Designing a minibinder against a Heliomicrobium FeS cluster biogenesis domain-containing protein

Target sequence: MQWVIDEDIRPTLAERGDVFTVELTRICASGGCSCVDIYYPVLRPGLPDQPEYYLTGQAEGFTIHYPRVLQLIDADQPAQVKKAGRWSNGEFDVENVRVL

Starting binder, 93 residues: GHYSSQEQVRRLLREEGITFNEAIDLYKFKKQYEKNPNVLEKVRNLSKDEVESVRTMKERLENILENFDIKDPAIRAFFQELVELLKLILAQQ

Predicted structure:
């Protein structure tokens, strides 16, 4: 899997480290009583807790551990780390990926 | 086989021209608001173009709820809760 990191976020990423993990987060309704079986990726610094479930990618001097179940949505484009959208409370979004 | 929950949601969003990341960003904002209502300061003074984008997004999500028979109540709640968030954001303007 090919990875790209947008140029404008690289200094912010470097402040957090040079090794990152893509974790999958489940969508749940208010109060957590109803969850949709939908997962979205969240990028965090550091190594995965259970590395046997992860593959390793490289981009722009950064190491990215990602779940083996992760797929490209558009196989002709790389997985992309970019600046988070205006509504997000995070710093980074991961795009062009989904779970099987 | 039938489509997974993720694929079903992605298809519904595509019908109205909403990207998956746009929907997830709103969901993340909703979760943040549930924990701390003061996050509405981020959206208190939206530009005219931003307000129109919010209004358009709300209308598109309402169309999904109205025009499609969403049988999974968790998927229906996902869309309904985003509509309620956008109503709240518009009310701040």
């Amino acid at each position: 899997m090919q990875w790209v990191i947008d140029e404008d976020i690289r200094p912010t990423l470097a402040e957090r480290g040079d090794v990152f993990t893509v974790e999958l987060t489940r969508i749940c309704a208010s109060g957590g009583c109803s969850c949709v079986d939908i997962y979205y990726p969240v990028l965090r610094p550091g190594l995965p807790d259970q590395p046997e479930y992860y593959l390793t990618g490289q981009a722009e001097g950064f190491t990215i551990h990602y779940p083996r179940v992760l797929q490209l949505i558009d196989a002709d484009q790389p997985a992309q780390v970019k600046k988070a959208g205006r509504w997000s409370n995070g710093e980074f979004d991961v795009e062009n990926v989904r779970v099987l | 086989g039938h489509y997974s929950s993720q694929e079903q949601v992605r298809r519904l969003l595509r019908e109205e021209g909403i990207t998956f990341n746009e929907a997830i960003d709103l969901y993340k904002f909703k979760k943040q608001y549930e924990k701390n209502p003061n996050v509405l300061e981020k959206v208190r003074n939206l530009s005219k173009d931003e307000v129109e984008s919010v209004r358009t997004m709300k209308e598109r999500l309402e169309n999904i709820l109205e025009n499609f028979d969403i049988k999974d109540p968790a998927i229906r709640a996902f869309f309904q809760e985003l509509v309620e968030l956008l109503k709240l954001i518009l009310a701040q303007q």

The site spans strands and loops of the target. At the outset, binder helix 1 lies against target Ile38, helix 2 crosses target Ile27 and Tyr40, and helix 5 meets the target loop bearing Ser30 and Val36. Several binder helices surround target Trp87, while target Asp93 and Glu95 offer acidic partners.

All structures and binding outcomes here come from computation, not measurement. Each mutant alters the current lead, the best binder so far, and is compared with it.

1. Is p.Glu50Asp something we would regret ordering, as far as binding goes? Prediction: Not really; binding is about unchanged. In helix 4, Glu50 only grazes target Arg86, whereas the shorter aspartate forms a salt bridge with it. Ion pairs must compete with water, which may be why this one earns nothing. We keep the starting design.

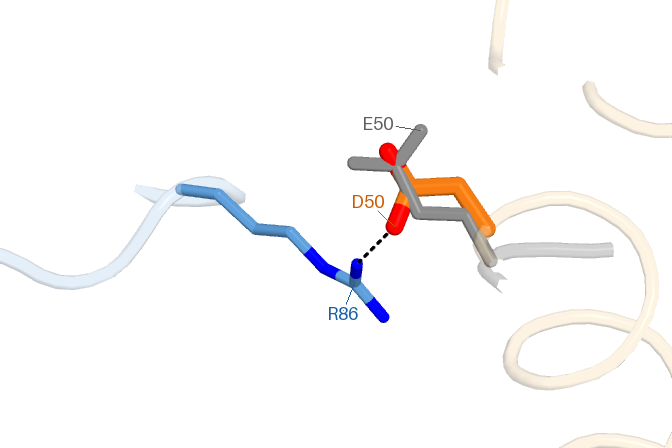
Close-up of p.Glu50Asp, with the old side chain gray, the new one orange and target Arg86 blue. Here and below, any dashes link polar atoms that lie close in one sampled model; the description keeps to bonds found in a majority of the models.

2. In the computational model, does p.Glu34Gln tighten or loosen the complex? Prediction: Neither; the modelled complex is about as stable. This helix 2 residue loses some packing against target Ser30 but keeps its hydrogen bond there. Acid and amide can both partner a hydroxyl, so the charge seems dispensable. Glu34 stays.

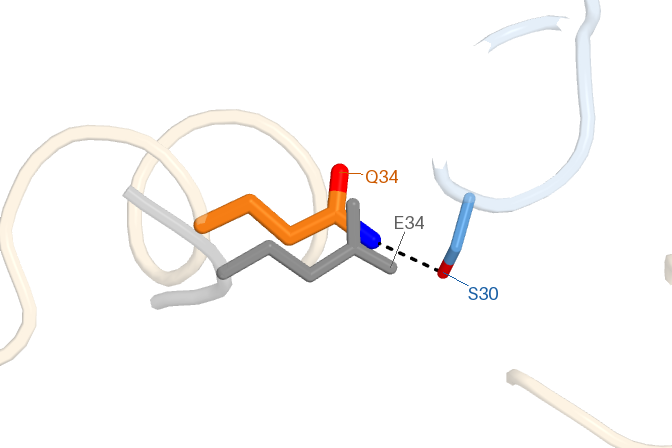
Close-up of p.Glu34Gln beside target Ser30.

3. Is binding enhanced by p.Ile24Tyr with p.Asp25Thr? Prediction: No, it is diminished. In helix 2, Ile24 rests on target Ile27 and Tyr40, and Asp25 on target Trp87, close to the like charge of target Asp93. The mutant cannot be placed reliably, so its contacts are unknown. Tyrosine may be too bulky, but either replacement could be responsible, and both are dropped.

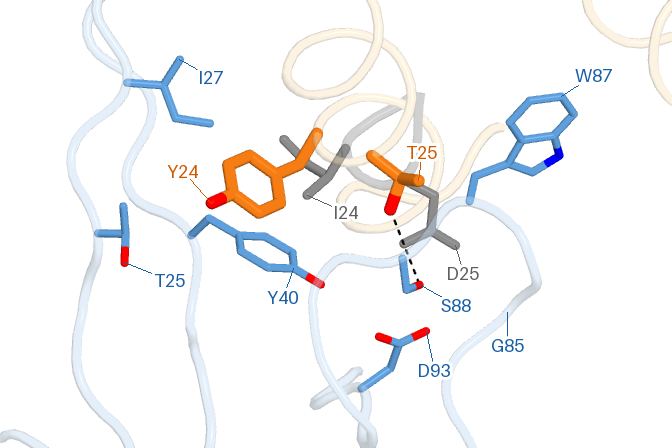
Close-up of p.Ile24Tyr and p.Asp25Thr with target Ile27, Tyr40, Trp87 and Asp93.

4. Might p.Glu7Ala with p.Phe78Met be expected to bind more poorly? Prediction: No; binding should be similar. Ala7 in helix 1 gives up a faint contact with target Arg98. In helix 5, flexible Met78 covers target Ile27, as phenylalanine does, and also reaches target Val36. That helix gains further packing while binder Asn21 loses some against target Glu95, so the changes may cancel. Neither is kept.

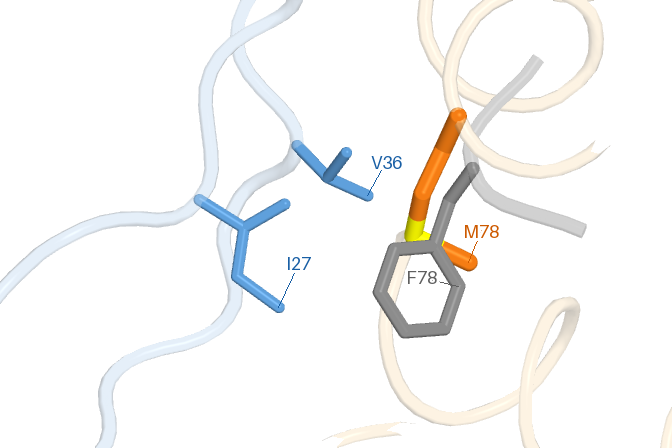
Close-up of p.Phe78Met with target Ile27 and Val36.

5. Would we regret ordering p.Ser5Pro? Prediction: No, it improves modelled binding. Serine lies against target Asp37; proline adds target Ile38. Its nonpolar ring suits that neighbour, and proline is often comfortable at a helix's start. Binder Gln6 also shifts its hydrogen bond from the backbone of target Val99 to that of Tyr39, and binder Asp25 gains contact with target Gly85 and the Arg86 backbone. This mutant becomes the current lead.

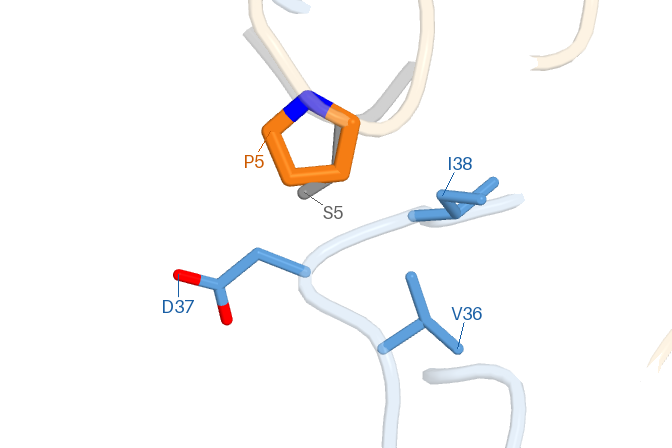
Close-up of p.Ser5Pro with target Val36, Asp37 and Ile38.

6. Does p.Val43Ala tighten or loosen the modelled complex? Prediction: It tightens the complex. Val43 in helix 3 presses on target Trp87, which alanine hardly reaches. However, binder Leu46 now meets that tryptophan, and binder Lys42 hydrogen-bonds to its backbone. The smaller side chain plausibly lets its neighbours close in. Ala43 is carried forward.

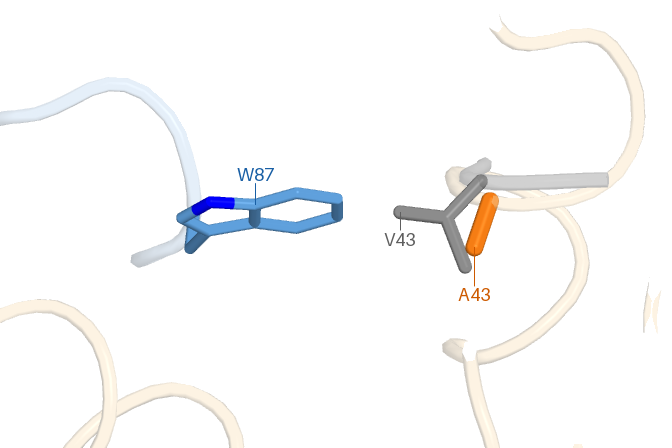
Close-up of p.Val43Ala beside target Trp87.

7. Do p.Pro5Glu and p.Asp25Asn together enhance binding? Prediction: No, it is greatly diminished. Pro5 touches target Val36, Asp37 and Ile38; glutamate retains only Val36. Binder Asp25 by now hydrogen-bonds to the backbone of target Arg86, Trp87 and Ser88, and to the Ser88 side chain. Asparagine abandons that loop for target Asp93. Either loss could matter, and the current lead stands.

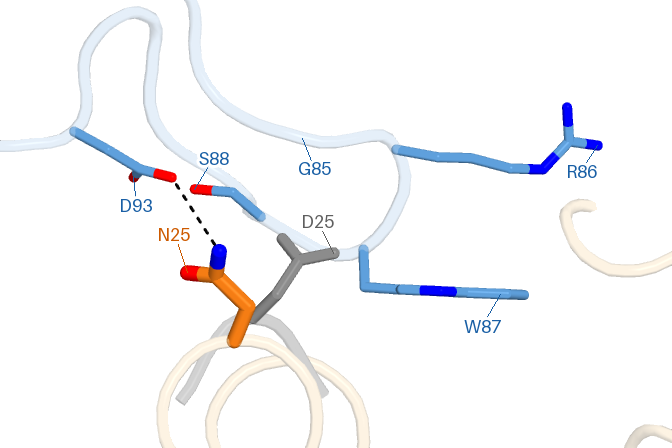
Close-up of p.Asp25Asn with target Arg86, Trp87, Ser88 and Asp93.

8. Might p.Asp25Gln alone be expected to weaken binding? Prediction: Yes, far poorer binding is expected. Like asparagine, glutamine trades the loop network for a hydrogen bond to target Asp93, and binder Ile24 slips off target Ile27. A compact carboxylate is well suited to accepting bonds from backbone NH groups, a job these neutral amides apparently cannot take over. Asp25 stays.

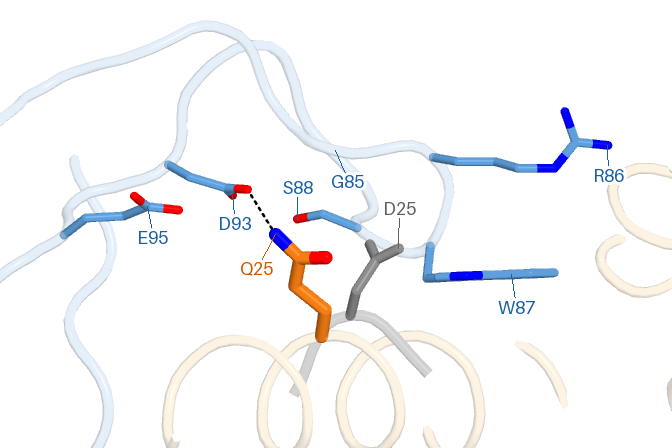
Close-up of p.Asp25Gln with target Arg86, Trp87, Ser88 and Asp93.

9. Is p.Gln6Asp with p.Ala74Val an order we would regret? Prediction: No, computed binding improves greatly. In helix 1, Asp6 stays against target Ile38 and exchanges a hydrogen bond to the target Tyr39 backbone for a salt bridge with target Arg98. In helix 5, Val74 settles onto target Ser34, Cys35 and Val36, which alanine merely brushes. Charge pairing and fuller packing may both contribute, and both replacements enter the current lead.

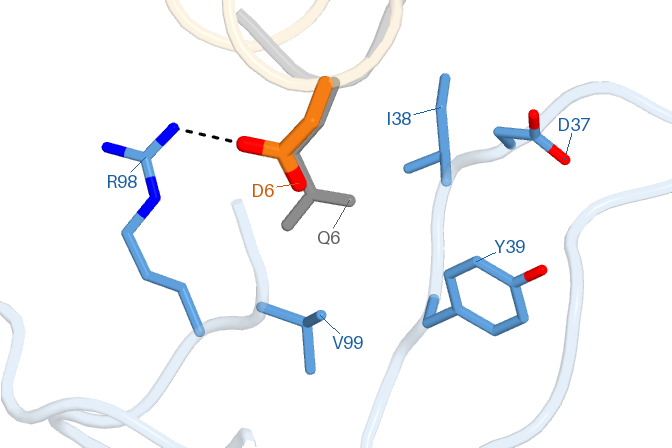
Close-up of p.Gln6Asp with target Ile38, Tyr39 and Arg98.

10. In the model, does p.Leu26Val tighten or loosen the complex? Prediction: Neither to any clear degree. The shorter valine in helix 2 almost loses leucine's contact with target Trp87, and binder Tyr27 loses packing against target Cys28. Other side chains around the tryptophan perhaps make up the difference. Leu26 remains.

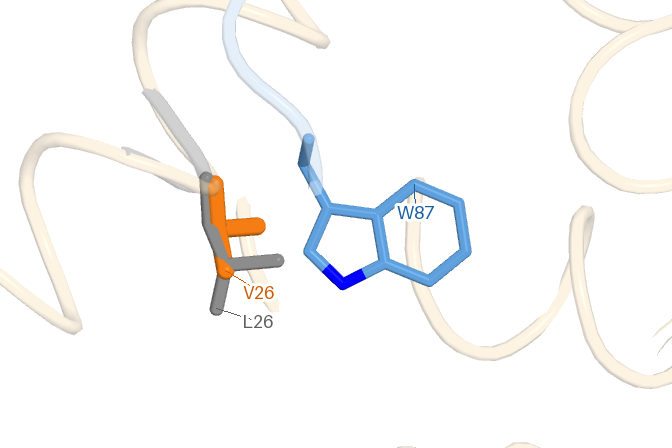
Close-up of p.Leu26Val beside target Trp87.

11. Is binding enhanced by p.Phe20Arg with p.Glu34Gln? Prediction: No, it is sharply diminished. In helix 2, Phe20 covers target Ile38, while Glu34 now only skims target Gly31. No trustworthy arrangement emerges for the mutant. Since Gln34 alone makes little difference in mutant 2, suspicion falls on Arg20, which puts a charge where a hydrophobic ring sat. Neither is adopted.

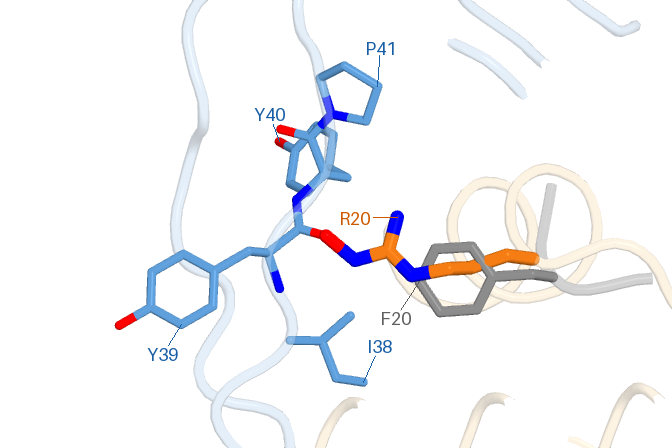
Close-up of p.Phe20Arg with target Ile38, Tyr39 and Tyr40.

12. Should we expect poorer binding from p.Val54Ser with p.Phe78Val? Prediction: Yes, much poorer. Val54 in helix 4 contacts target Trp87, and Phe78 in helix 5 contacts target Ile27. Both replacements remove nonpolar surface, a plausible cause, but the mutant's placement is too uncertain to show new contacts, and we cannot apportion blame. The current lead holds.

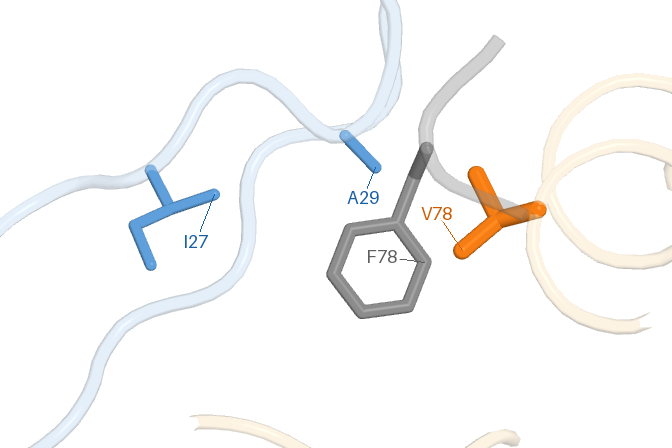
Close-up of p.Phe78Val with target Ile27 and Ala29.

13. Would we regret ordering p.Lys28Phe with p.Gln32Glu? Prediction: Probably; modelled binding gets far worse. In helix 2, Phe28 preserves lysine's contact with target Tyr40 but loses target Ser88 and the salt bridge to target Asp93. Gln32 lies against target Ser88 and Asn89, bonding to the latter's backbone; glutamate scarcely reaches Asn89. Either lost polar link could be costly, and both replacements are discarded.

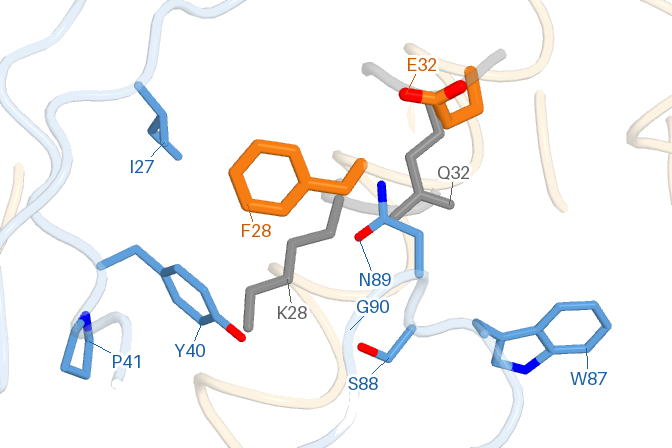
Close-up of p.Lys28Phe and p.Gln32Glu with target Tyr40, Ser88 and Asn89.

14. Does p.Ile24Phe tighten or loosen the computed complex? Prediction: It loosens it considerably. Phenylalanine meets target Ile27 and Tyr40 just as isoleucine does, so its partners alone do not explain the result. Contacts shift as far away as binder Pro5 and Glu81, suggesting that the ring disturbs the overall fit, as tyrosine may in mutant 3. Ile24 stays.

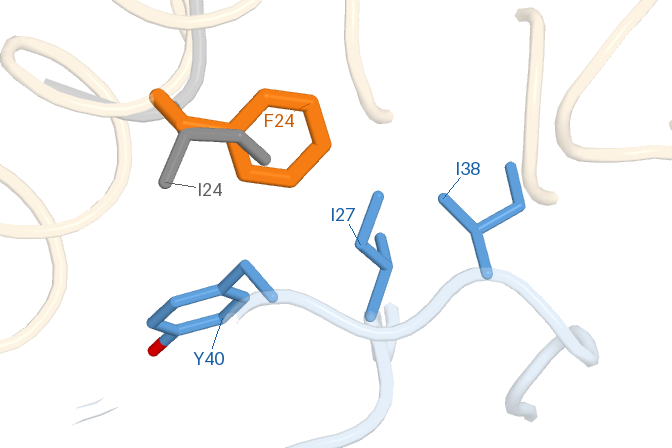
Close-up of p.Ile24Phe with target Ile27, Ile38 and Tyr40.

15. Is binding enhanced by p.Val39Asn? Prediction: No, it is essentially unaltered. Val39 in helix 3 has no lasting contact with the target, and asparagine makes only a glancing one with target Asn89. The position seems peripheral, and we retain valine.

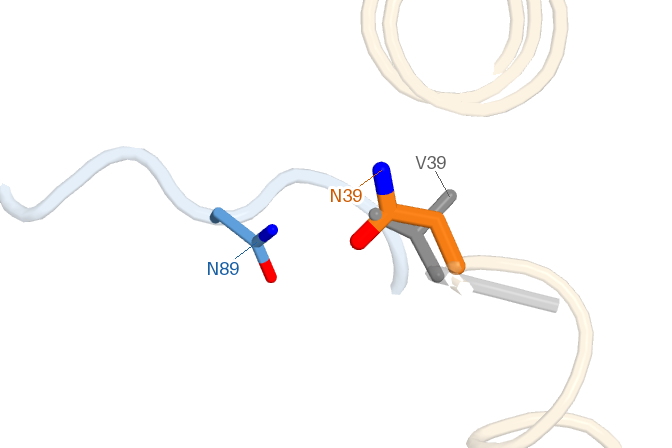
Close-up of p.Val39Asn beside target Asn89.

16. Might the p.Asp6Gly mutant bind more poorly? Prediction: Yes, far poorer binding is expected. Glycine forfeits the salt bridge to target Arg98 and keeps only slight contact with target Ile38 and Asp37. Its flexibility may also unsettle helix 1. Binder Val74 is still present and does not make up for the loss, so Asp6 is retained.

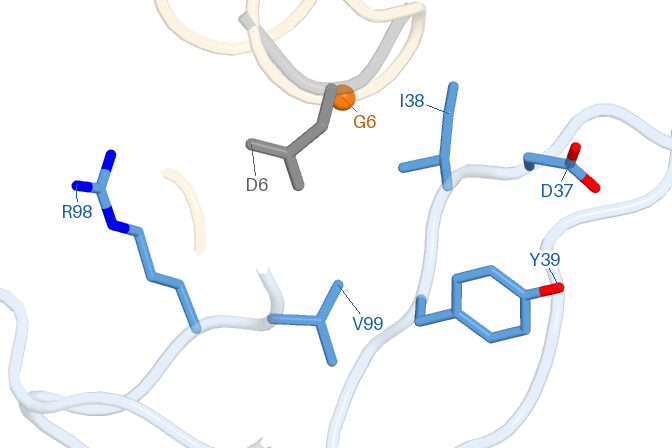
Close-up of p.Asp6Gly with target Asp37, Ile38 and Arg98.

17. Is p.Asp6His with p.Phe29Tyr something we would regret ordering? Prediction: Probably; computed binding gets much worse. His6 maintains contact with target Ile38 but lacks the bridge to target Arg98. In helix 2, Tyr29 rests on target Trp87 as phenylalanine does. Alongside mutant 16, this points to the lost charge, although a cost from the added hydroxyl cannot be excluded. Neither is kept.

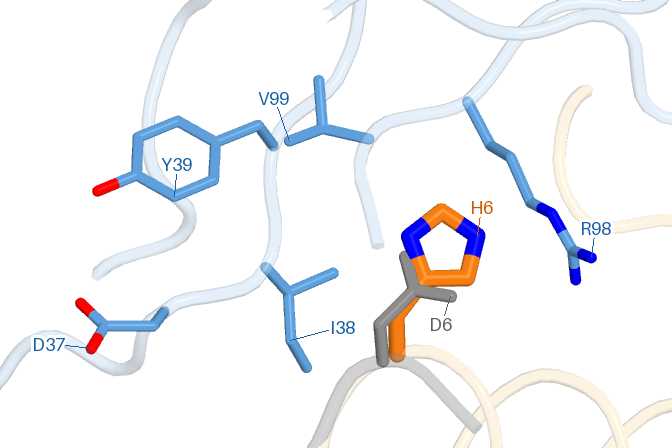
Close-up of p.Asp6His with target Ile38 and Arg98.

The best design overall is mutant 9, which carries p.Ser5Pro, p.Gln6Asp, p.Val43Ala and p.Ala74Val. It is predicted to bind far better than the starting binder, with a confidently modelled interface.

Final sequence: GHYSPDEQVRRLLREEGITFNEAIDLYKFKKQYEKNPNVLEKARNLSKDEVESVRTMKERLENILENFDIKDPVIRAFFQELVELLKLILAQQ

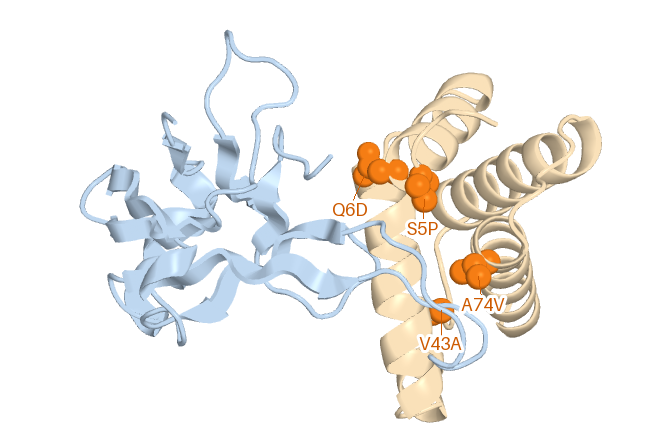
The whole final complex, with the target pale blue, the binder pale orange and the side chains that differ from the start as orange spheres.

What, then, does this target want from a binder? The predictions favor nonpolar side chains of fitting size: binder Pro5, Val9 and Phe20 against target Ile38, and binder Ile24 and Tyr27 against target Ile27 and Tyr40. Binder position 78 appears to accept phenylalanine or methionine. Around target Trp87, a small residue at binder position 43 is favored, with Phe29, Leu46, Val54 and Ile89 supplying the packing. Binder Val74 fits the target loop around Cys35, though its own contribution is never isolated.

The predictions also favor precisely placed polar groups, most clearly binder Asp25 at the backbone of target Arg86 to Ser88, and binder Asp6 opposite target Arg98. Binder Lys28 and Gln32, tested only together, are best left facing target Asp93 and Asn89. Binder positions 26, 34, 39 and 50 tolerate the single replacements tried, without gain. The predictions argue against aromatic rings at 24, amides at 25 and removing the acid at 6, and more tentatively against arginine at 20 or shrinking 54 and 78 together.